A binder for this site on the DNA primase/polymerase bifunctional N-terminal domain-containing protein faces a mixed surface. Arginines and polar amides lie alongside prolines and tryptophans, so nonpolar atoms must be covered without stranding polar groups away from water. All structures and outcomes here are computed, and none is measured.

The target sequence is: MNTTSTMQTQLDFLRELSDMKARYEESLGWPVSVDVGRRRLVVPAGREFDAVTMPSHLAEAVRAQLCVAMLWSPLVAAPGGQWLTFLTTPARASRPNLAAELRRARVQLVPRGGQVVIPASFDTHHDHGEWRWVEPPLPRRALPPWSAVIAVARRADSGSHHGGAG

The starting 88-residue minibinder is: PSEKVAKEIKKDLDDAIKEIYEMEKKGYSNEEIREKLLKLLDEIKEKHIKKAPEIKVMIKEAKRLIRKSSDVDEFEDLVNNEWFLLVA

Structure prediction before any mutation:
Amino acid sequence: MNTTSTMQTQLDFLRELSDMKARYEESLGWPVSVDVGRRRLVVPAGREFDAVTMPSHLAEAVRAQLCVAMLWSPLVAAPGGQWLTFLTTPARASRPNLAAELRRARVQLVPRGGQVVIPASFDTHHDHGEWRWVEPPLPRRALPPWSAVIAVARRADSGSHHGGAG
Amino acid sequence: PSEKVAKEIKKDLDDAIKEIYEMEKKGYSNEEIREKLLKLLDEIKEKHIKKAPEIKVMIKEAKRLIRKSSDVDEFEDLVNNEWFLLVA
Repeated sequence: MNTTSTMQTQLDFLRELSDMKARYEESLGWPVSVDVGRRRLVVPAGREFDAVTMPSHLAEAVRAQLCVAMLWSPLVAAPGGQWLTFLTTPARASRPNLAAELRRARVQLVPRGGQVVIPASFDTHHDHGEWRWVEPPLPRRALPPWSAVIAVARRADSGSHHGGAG
Repeated sequence: PSEKVAKEIKKDLDDAIKEIYEMEKKGYSNEEIREKLLKLLDEIKEKHIKKAPEIKVMIKEAKRLIRKSSDVDEFEDLVNNEWFLLVA
């Protein structure tokens, strides 16, 4: 394999990421960057949205409870599908600390300025080895409040601890 | 990194976070806690760098963000997010 062939393959991949970046910017107005070293699309948390990551089983319970509350969230799955990330309205300037029970449940807050990975495709049916949308974003559709996602996660986690009552 | 090495890294990071929370309970200043965490992160990097060279970037980024922060709870978020980006 020669250096020219390897460089052309890398340039094709970067072009594809740049095209997708442009699509996110055009349709949603998100400040997307290409992370060349990690071959990912990223958005810094705290500007257009904040992000809350959790194990998939908790995320599915949270998604269901948000739906009952008439709230909807874009939802990203990491490769392997074990971790899902909700996109929310930006948290207020004074964020409450995450409750200890939620940290034990492995809920993670993306810090302000921390990178949120977004999929390189809007396709929800795809290779599980890639980042993918479980719930893709829609223009003009409101994101759920950050505090609502946290409150729902606390309730969903508490419900799972009481499952032995039957 | 391999699933096994990733779990070892996570355990070491969790242990570091426990240690700085114990320092907080004992009344250490945020600056003392920050300096301890920065040292623990260097030790974790050195322990794993041969099997997971990508930990170098992770630890560098975590340390950069920790230096800008003053809150122990924020340190935990920074560490956890960087671990997530490493393994995802």

The binder docks mainly through helix 4. Its E76 and D77 pair with target R103, L78 and N81 meet target P111, and F84 nestles among target T53, A78, W83 and W131. Each trial mutates the baseline, the leading binder up to that point, and is compared with it.

## Trial 1

With V57A/E76S, predicted affinity falls. In helix 3, V57 only grazes target R38, whereas E76 forms a salt bridge with target R103. Losing that charge is a plausible cause, although the variant cannot be placed reliably.

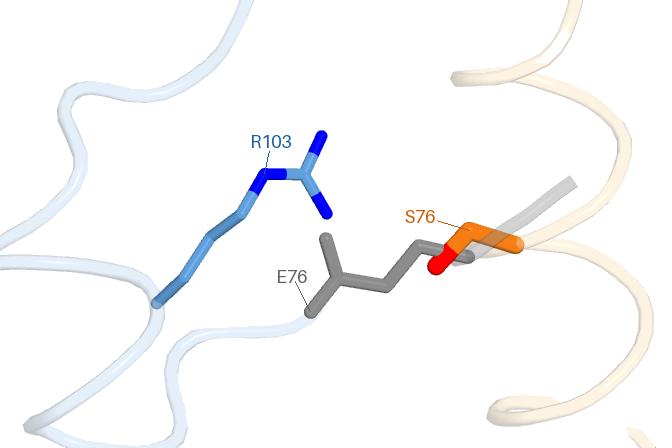
E76S near target R103, with the old side chain gray, the new one orange and target residues blue. These views use one predicted model apiece and draw its polar contacts as dashes; the discussion ignores those that don't recur across predictions.

## Trial 2

E54D/L85F ranks lower, and its docking is uncertain. E54 in helix 3 has no stable partner, and L85 in helix 4 hydrogen-bonds to target R40 through its backbone, so the original contacts do not explain the decline.

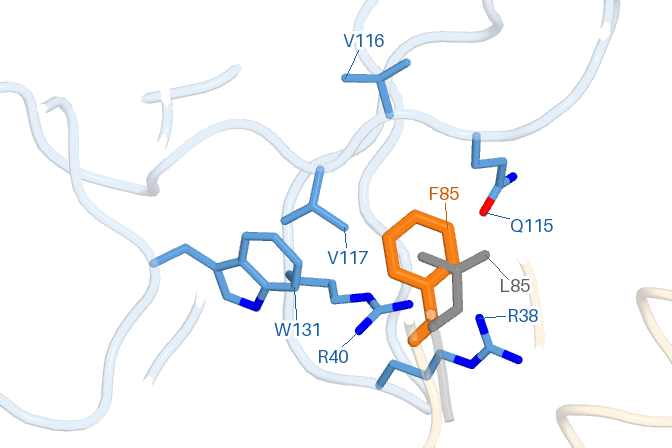
L85F among target R38, R40, Q115 and V117.

## Trial 3

L78W/N81M comes out behind in the prediction. Both original residues rest against target P111, and N81 also meets target V110. Larger side chains may crowd this loop, but no dependable model of the variant shows it.

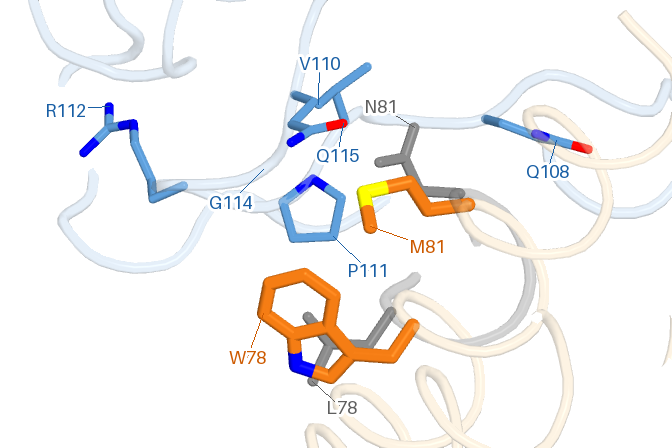
L78W/N81M beside target V110, P111 and Q115.

## Trial 4

Predicted affinity falls sharply with D77I/F84L, and no clear binding mode emerges. Isoleucine cannot replace the salt bridge to target R103, and leucine lacks the ring that meets target W83 and W131. Either loss could be responsible.

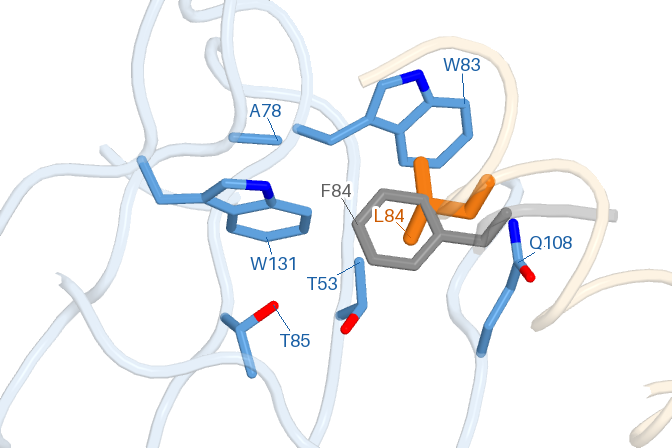
F84L amid target T53, A78, W83 and W131.

## Trial 5

V57L/N81M is less likely to bind, by the model, and its placement is unresolved. Methionine again replaces the small amide beside target V110 and P111. Since V57 hardly reaches the target, suspicion falls on N81M, though it is never tested alone.

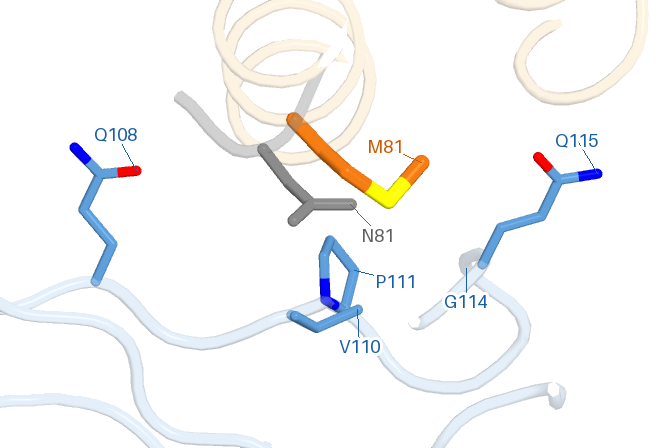
N81M near target Q108, V110, P111 and Q115.

## Trial 6

F84I/L85K ranks far lower and yields no trustworthy complex. Branched isoleucine may fit poorly where the flat F84 ring meets the target tryptophans, while lysine could be repelled by target R40.

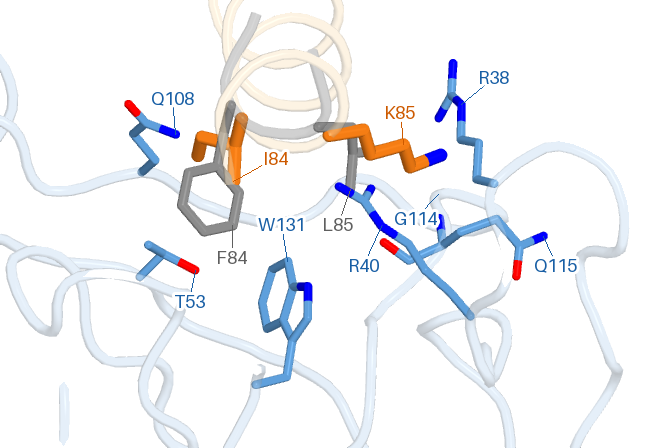
F84I/L85K laid onto the baseline pose, near target R38, R40, T53 and W131.

## Trial 7

With E61R/A88N, predicted affinity rises sharply. In helix 3, R61 brushes target Q115, where E61 has no lasting contact. At the C-terminus, N88 keeps alanine's contact with target W131, adds a backbone hydrogen bond to it and reaches target A78. Binder D77 now meets target P111, and binder N81 hydrogen-bonds to the target Q115 backbone.

A better-anchored terminus may help, as may removing an acid from helix 3, but their effects cannot be separated. Both mutations enter the baseline.

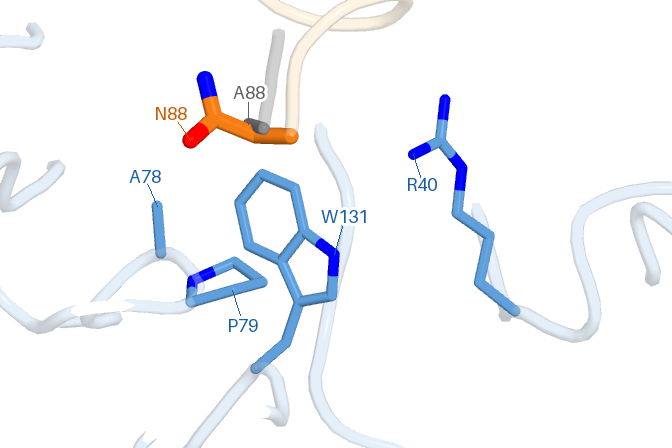
A88N beside target R40, A78, P79 and W131.

## Trial 8

The prediction puts D77L/F84H behind. L77 trades the salt bridge to target R103 for added packing against target P96 and L109. H84 retains target W83 but loses T53, A78 and W131, suggesting that a smaller, more polar ring fills this pocket less well.

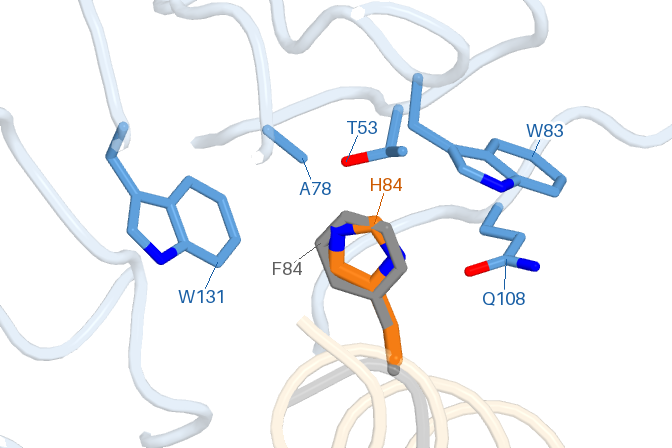
F84H amid target T53, A78, W83 and W131.

## Trial 9

By the model, E76K/F84D is far less likely to bind, and it finds no reliable placement. Lysine turns the attraction to target R103 into a likely repulsion, while aspartate would bring a charge into the largely nonpolar pocket that holds F84.

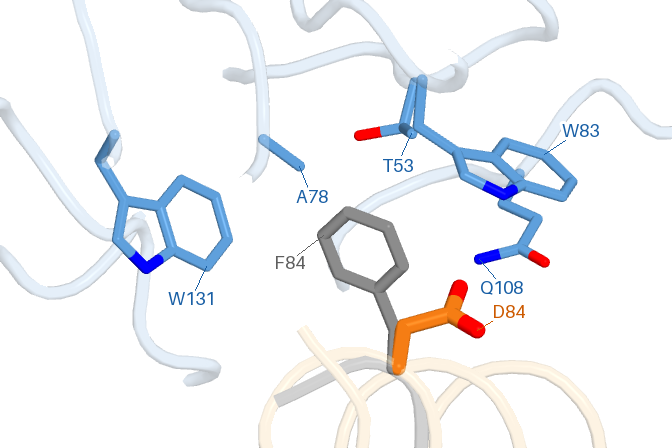
F84D laid onto the baseline pose, near target T53, A78, W83 and W131.

## Trial 10

L65H/L86Y lowers predicted affinity. In helix 3, L65 skims target G113 and G114, whereas histidine skims only G113. In helix 4, Y86 loses the backbone hydrogen bond to target R38, and N81 parts from target V110. The new rings may shift how the binder sits.

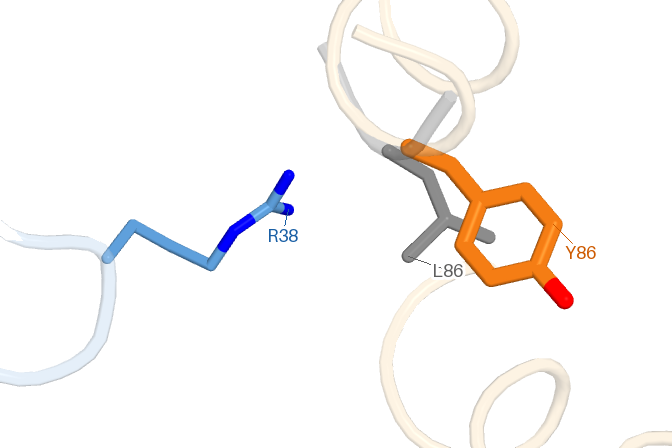
L86Y next to target R38.

## Trial 11

L78V/N81Y comes out ahead in the prediction. Valine still meets target P111, while tyrosine preserves asparagine's contacts, including the bond to the target Q115 backbone, and adds packing against Q115. Binder L65 settles against target P111 and G113, and binder D71 hydrogen-bonds to target N97, although binder D77 leaves P111.

The smaller valine may let the binder sit closer, or the ring may cover more surface. Both mutations are carried forward.

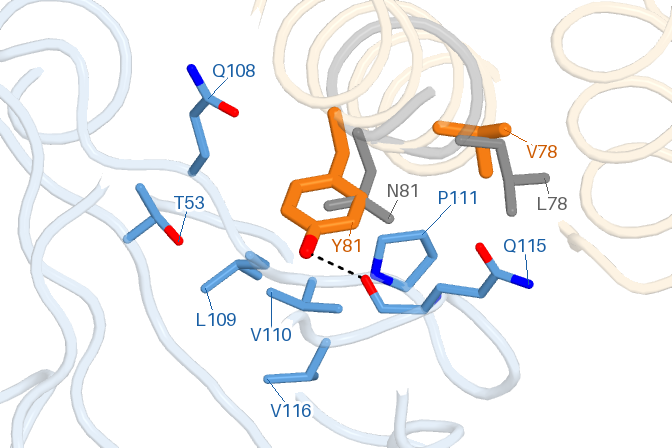
L78V/N81Y beside target V110, P111 and Q115.

## Trial 12

F84H/N88M ranks lower. H84 touches target W83 and Q108 but gives up the rest of phenylalanine's pocket. M88 still lies against target W131, without the backbone hydrogen bonds that N88 makes to target R40 and W131 in this baseline. Contacts with target R38, N97 and Q115 also lapse, suggesting a wider loosening.

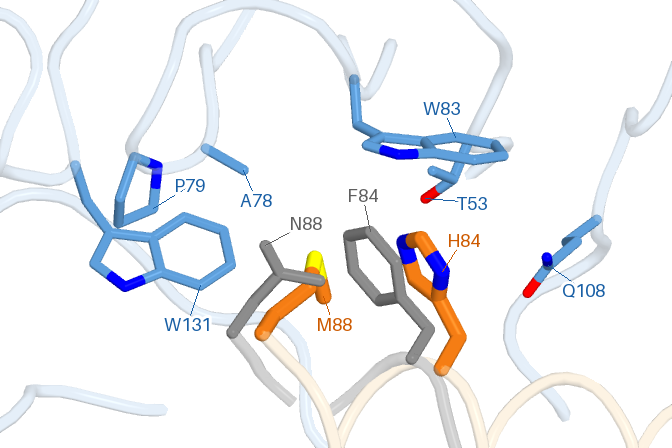
F84H/N88M near target A78, W83, Q108 and W131.

## Trial 13

Predicted affinity drops steeply for Y81E/L86W, leaving its orientation uncertain. Glutamate would put a charge where tyrosine covers target V110 and P111, and bulky tryptophan might disturb the backbone bond from L86 to target R38.

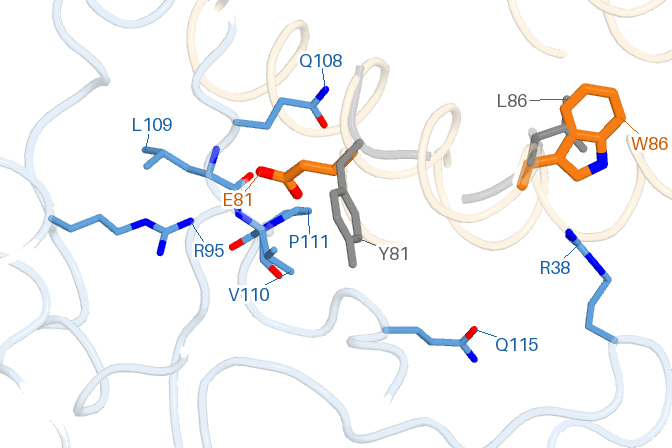
Y81E/L86W laid onto the baseline pose, near target R38, V110, P111 and Q115.

## Trial 14

F84I/L85F falls far behind in the prediction. I84 meets target W83 and Q108 but loses T53, A78 and W131. F85 lies against target Q115 and V117 and lacks leucine's backbone bond to target R38. Binder L65 and D71 also lose their holds on target P111 and N97, respectively. The new packing apparently cannot offset these losses.

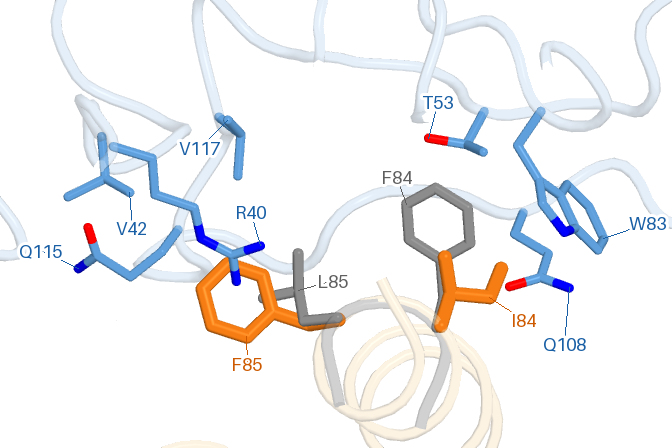
F84I/L85F among target W83, Q108, Q115 and V117.

## Trial 15

Y81N/W83Y is more likely to bind, by the model. The restored asparagine keeps target V110, P111 and the bond to the Q115 backbone, while binder position 83, in helix 4, makes no persistent contact with either ring in place. Binder N80 gains target Q108, but binder L65 leaves target P111 and binder N88 loses its bond to target W131.

These contacts do not readily explain the gain, though tyrosine at 81 is evidently dispensable. This variant becomes the baseline.

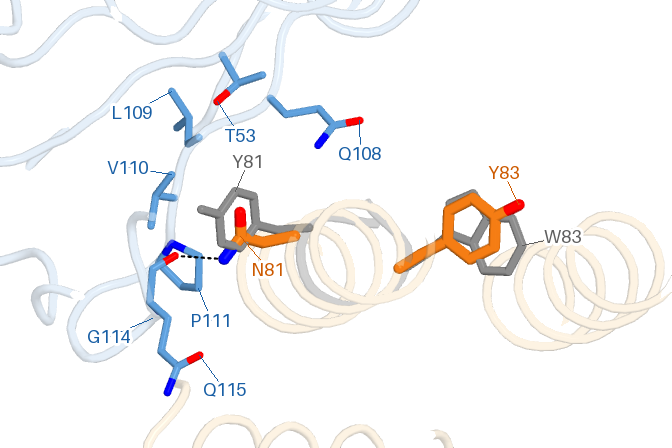
Y81N/W83Y with target Q108, V110, P111 and Q115.

## Trial 16

K50G/D71T leaves predicted affinity about level. Position 50, in helix 2, engages the target neither before nor after, and the loop mutation at 71 removes only a glancing contact with target N97. Both positions appear peripheral.

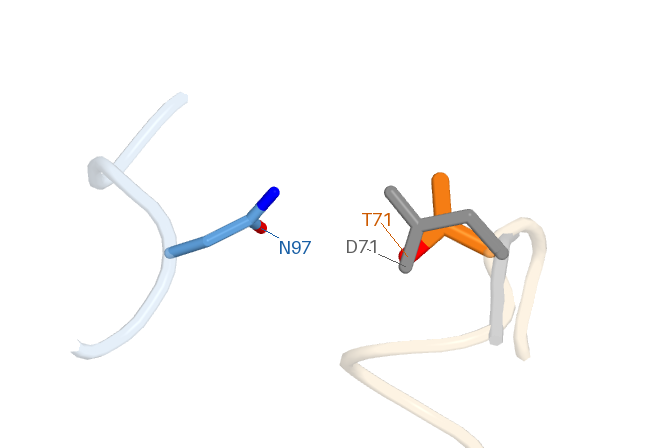
D71T near target N97.

## Trial 17

D71I/L85S ranks below the baseline. Isoleucine grazes target N97 much as aspartate does. Serine keeps the backbone bonds to target R38 and R40 but loses leucine's packing against target Q115, and binder N80 leaves target Q108. The leucine side chain therefore probably contributes something of its own.

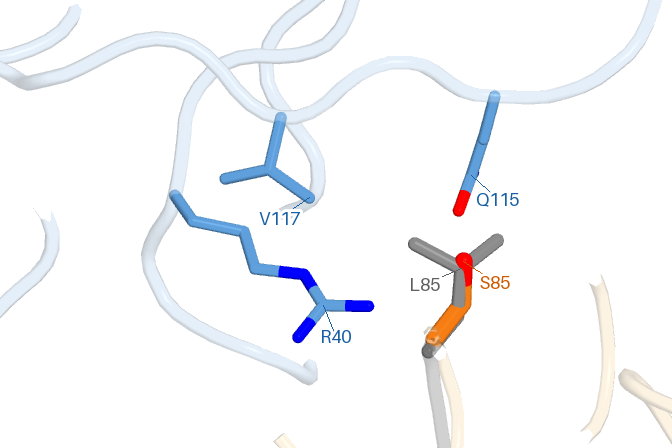
L85S beside target R40, Q115 and V117.

## Trial 18

N81H/L86G comes out roughly even in the prediction, so the baseline stands. Histidine reproduces asparagine's contacts with target V110, P111 and the Q115 backbone, consistent with both side chains being hydrogen-bond donors. Glycine loses the backbone bond to target R38, at no evident net cost in this pairing.

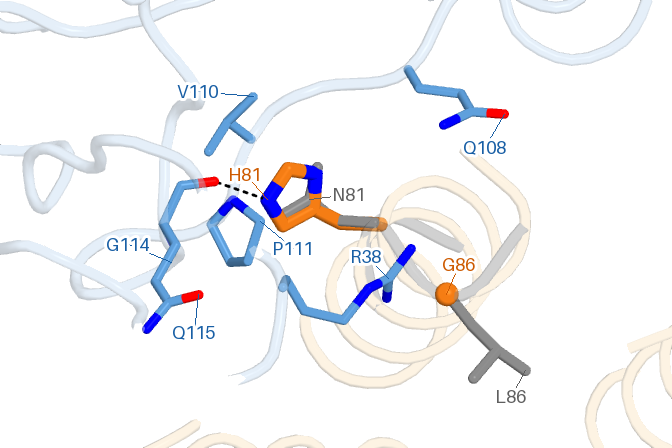
N81H/L86G near target R38, V110, P111 and Q115.

## What the predictions favor

The highest-ranked design is that of trial 15. It carries E61R/L78V/W83Y/A88N, ranks far above the start and has a confidently predicted interface.

Its sequence is: PSEKVAKEIKKDLDDAIKEIYEMEKKGYSNEEIREKLLKLLDEIKEKHIKKAPEIKVMIKRAKRLIRKSSDVDEFEDVVNNEYFLLVN

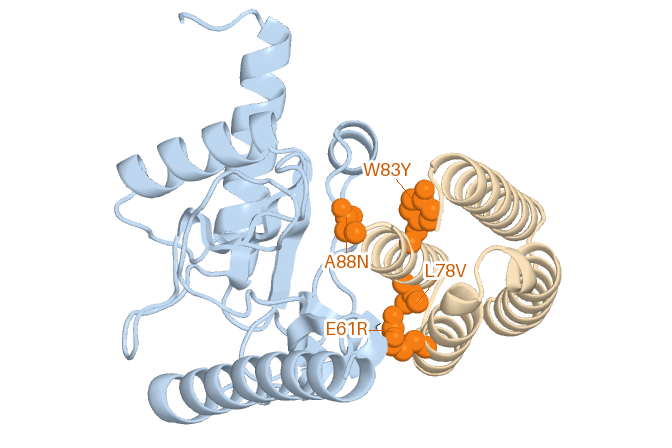
The whole final complex, with the target pale blue, the binder pale orange and side chains that differ from the start as orange spheres.

The predictions favor phenylalanine at binder position 84, against target T53, A78, W83 and W131. Every variant replacing it ranks lower, and far lower with leucine, isoleucine or aspartate, although each also carries a second mutation. Earlier in helix 4, the favored design presents acids at 73, 76 and 77 to target R103, and variants that remove or reverse the charge at 76 or 77 fall behind.

Near target P111, the predictions prefer a modest aliphatic residue at binder position 78 and, at 81, a side chain that can both pack and donate a hydrogen bond to the target Q115 backbone. Asparagine, tyrosine and histidine all serve, whereas variants with methionine or glutamate there, or tryptophan at 78, rank lower.

Toward the binder's C-terminus, the favored arrangement has leucine at 85 against target Q115, backbone bonds to target R38 and R40, and asparagine at 88 beside target A78 and W131, accompanied by arginine at 61 in helix 3. As far as paired mutations can show, the predictions disfavor large aromatic rings at 85 or 86, and lysine or serine at 85.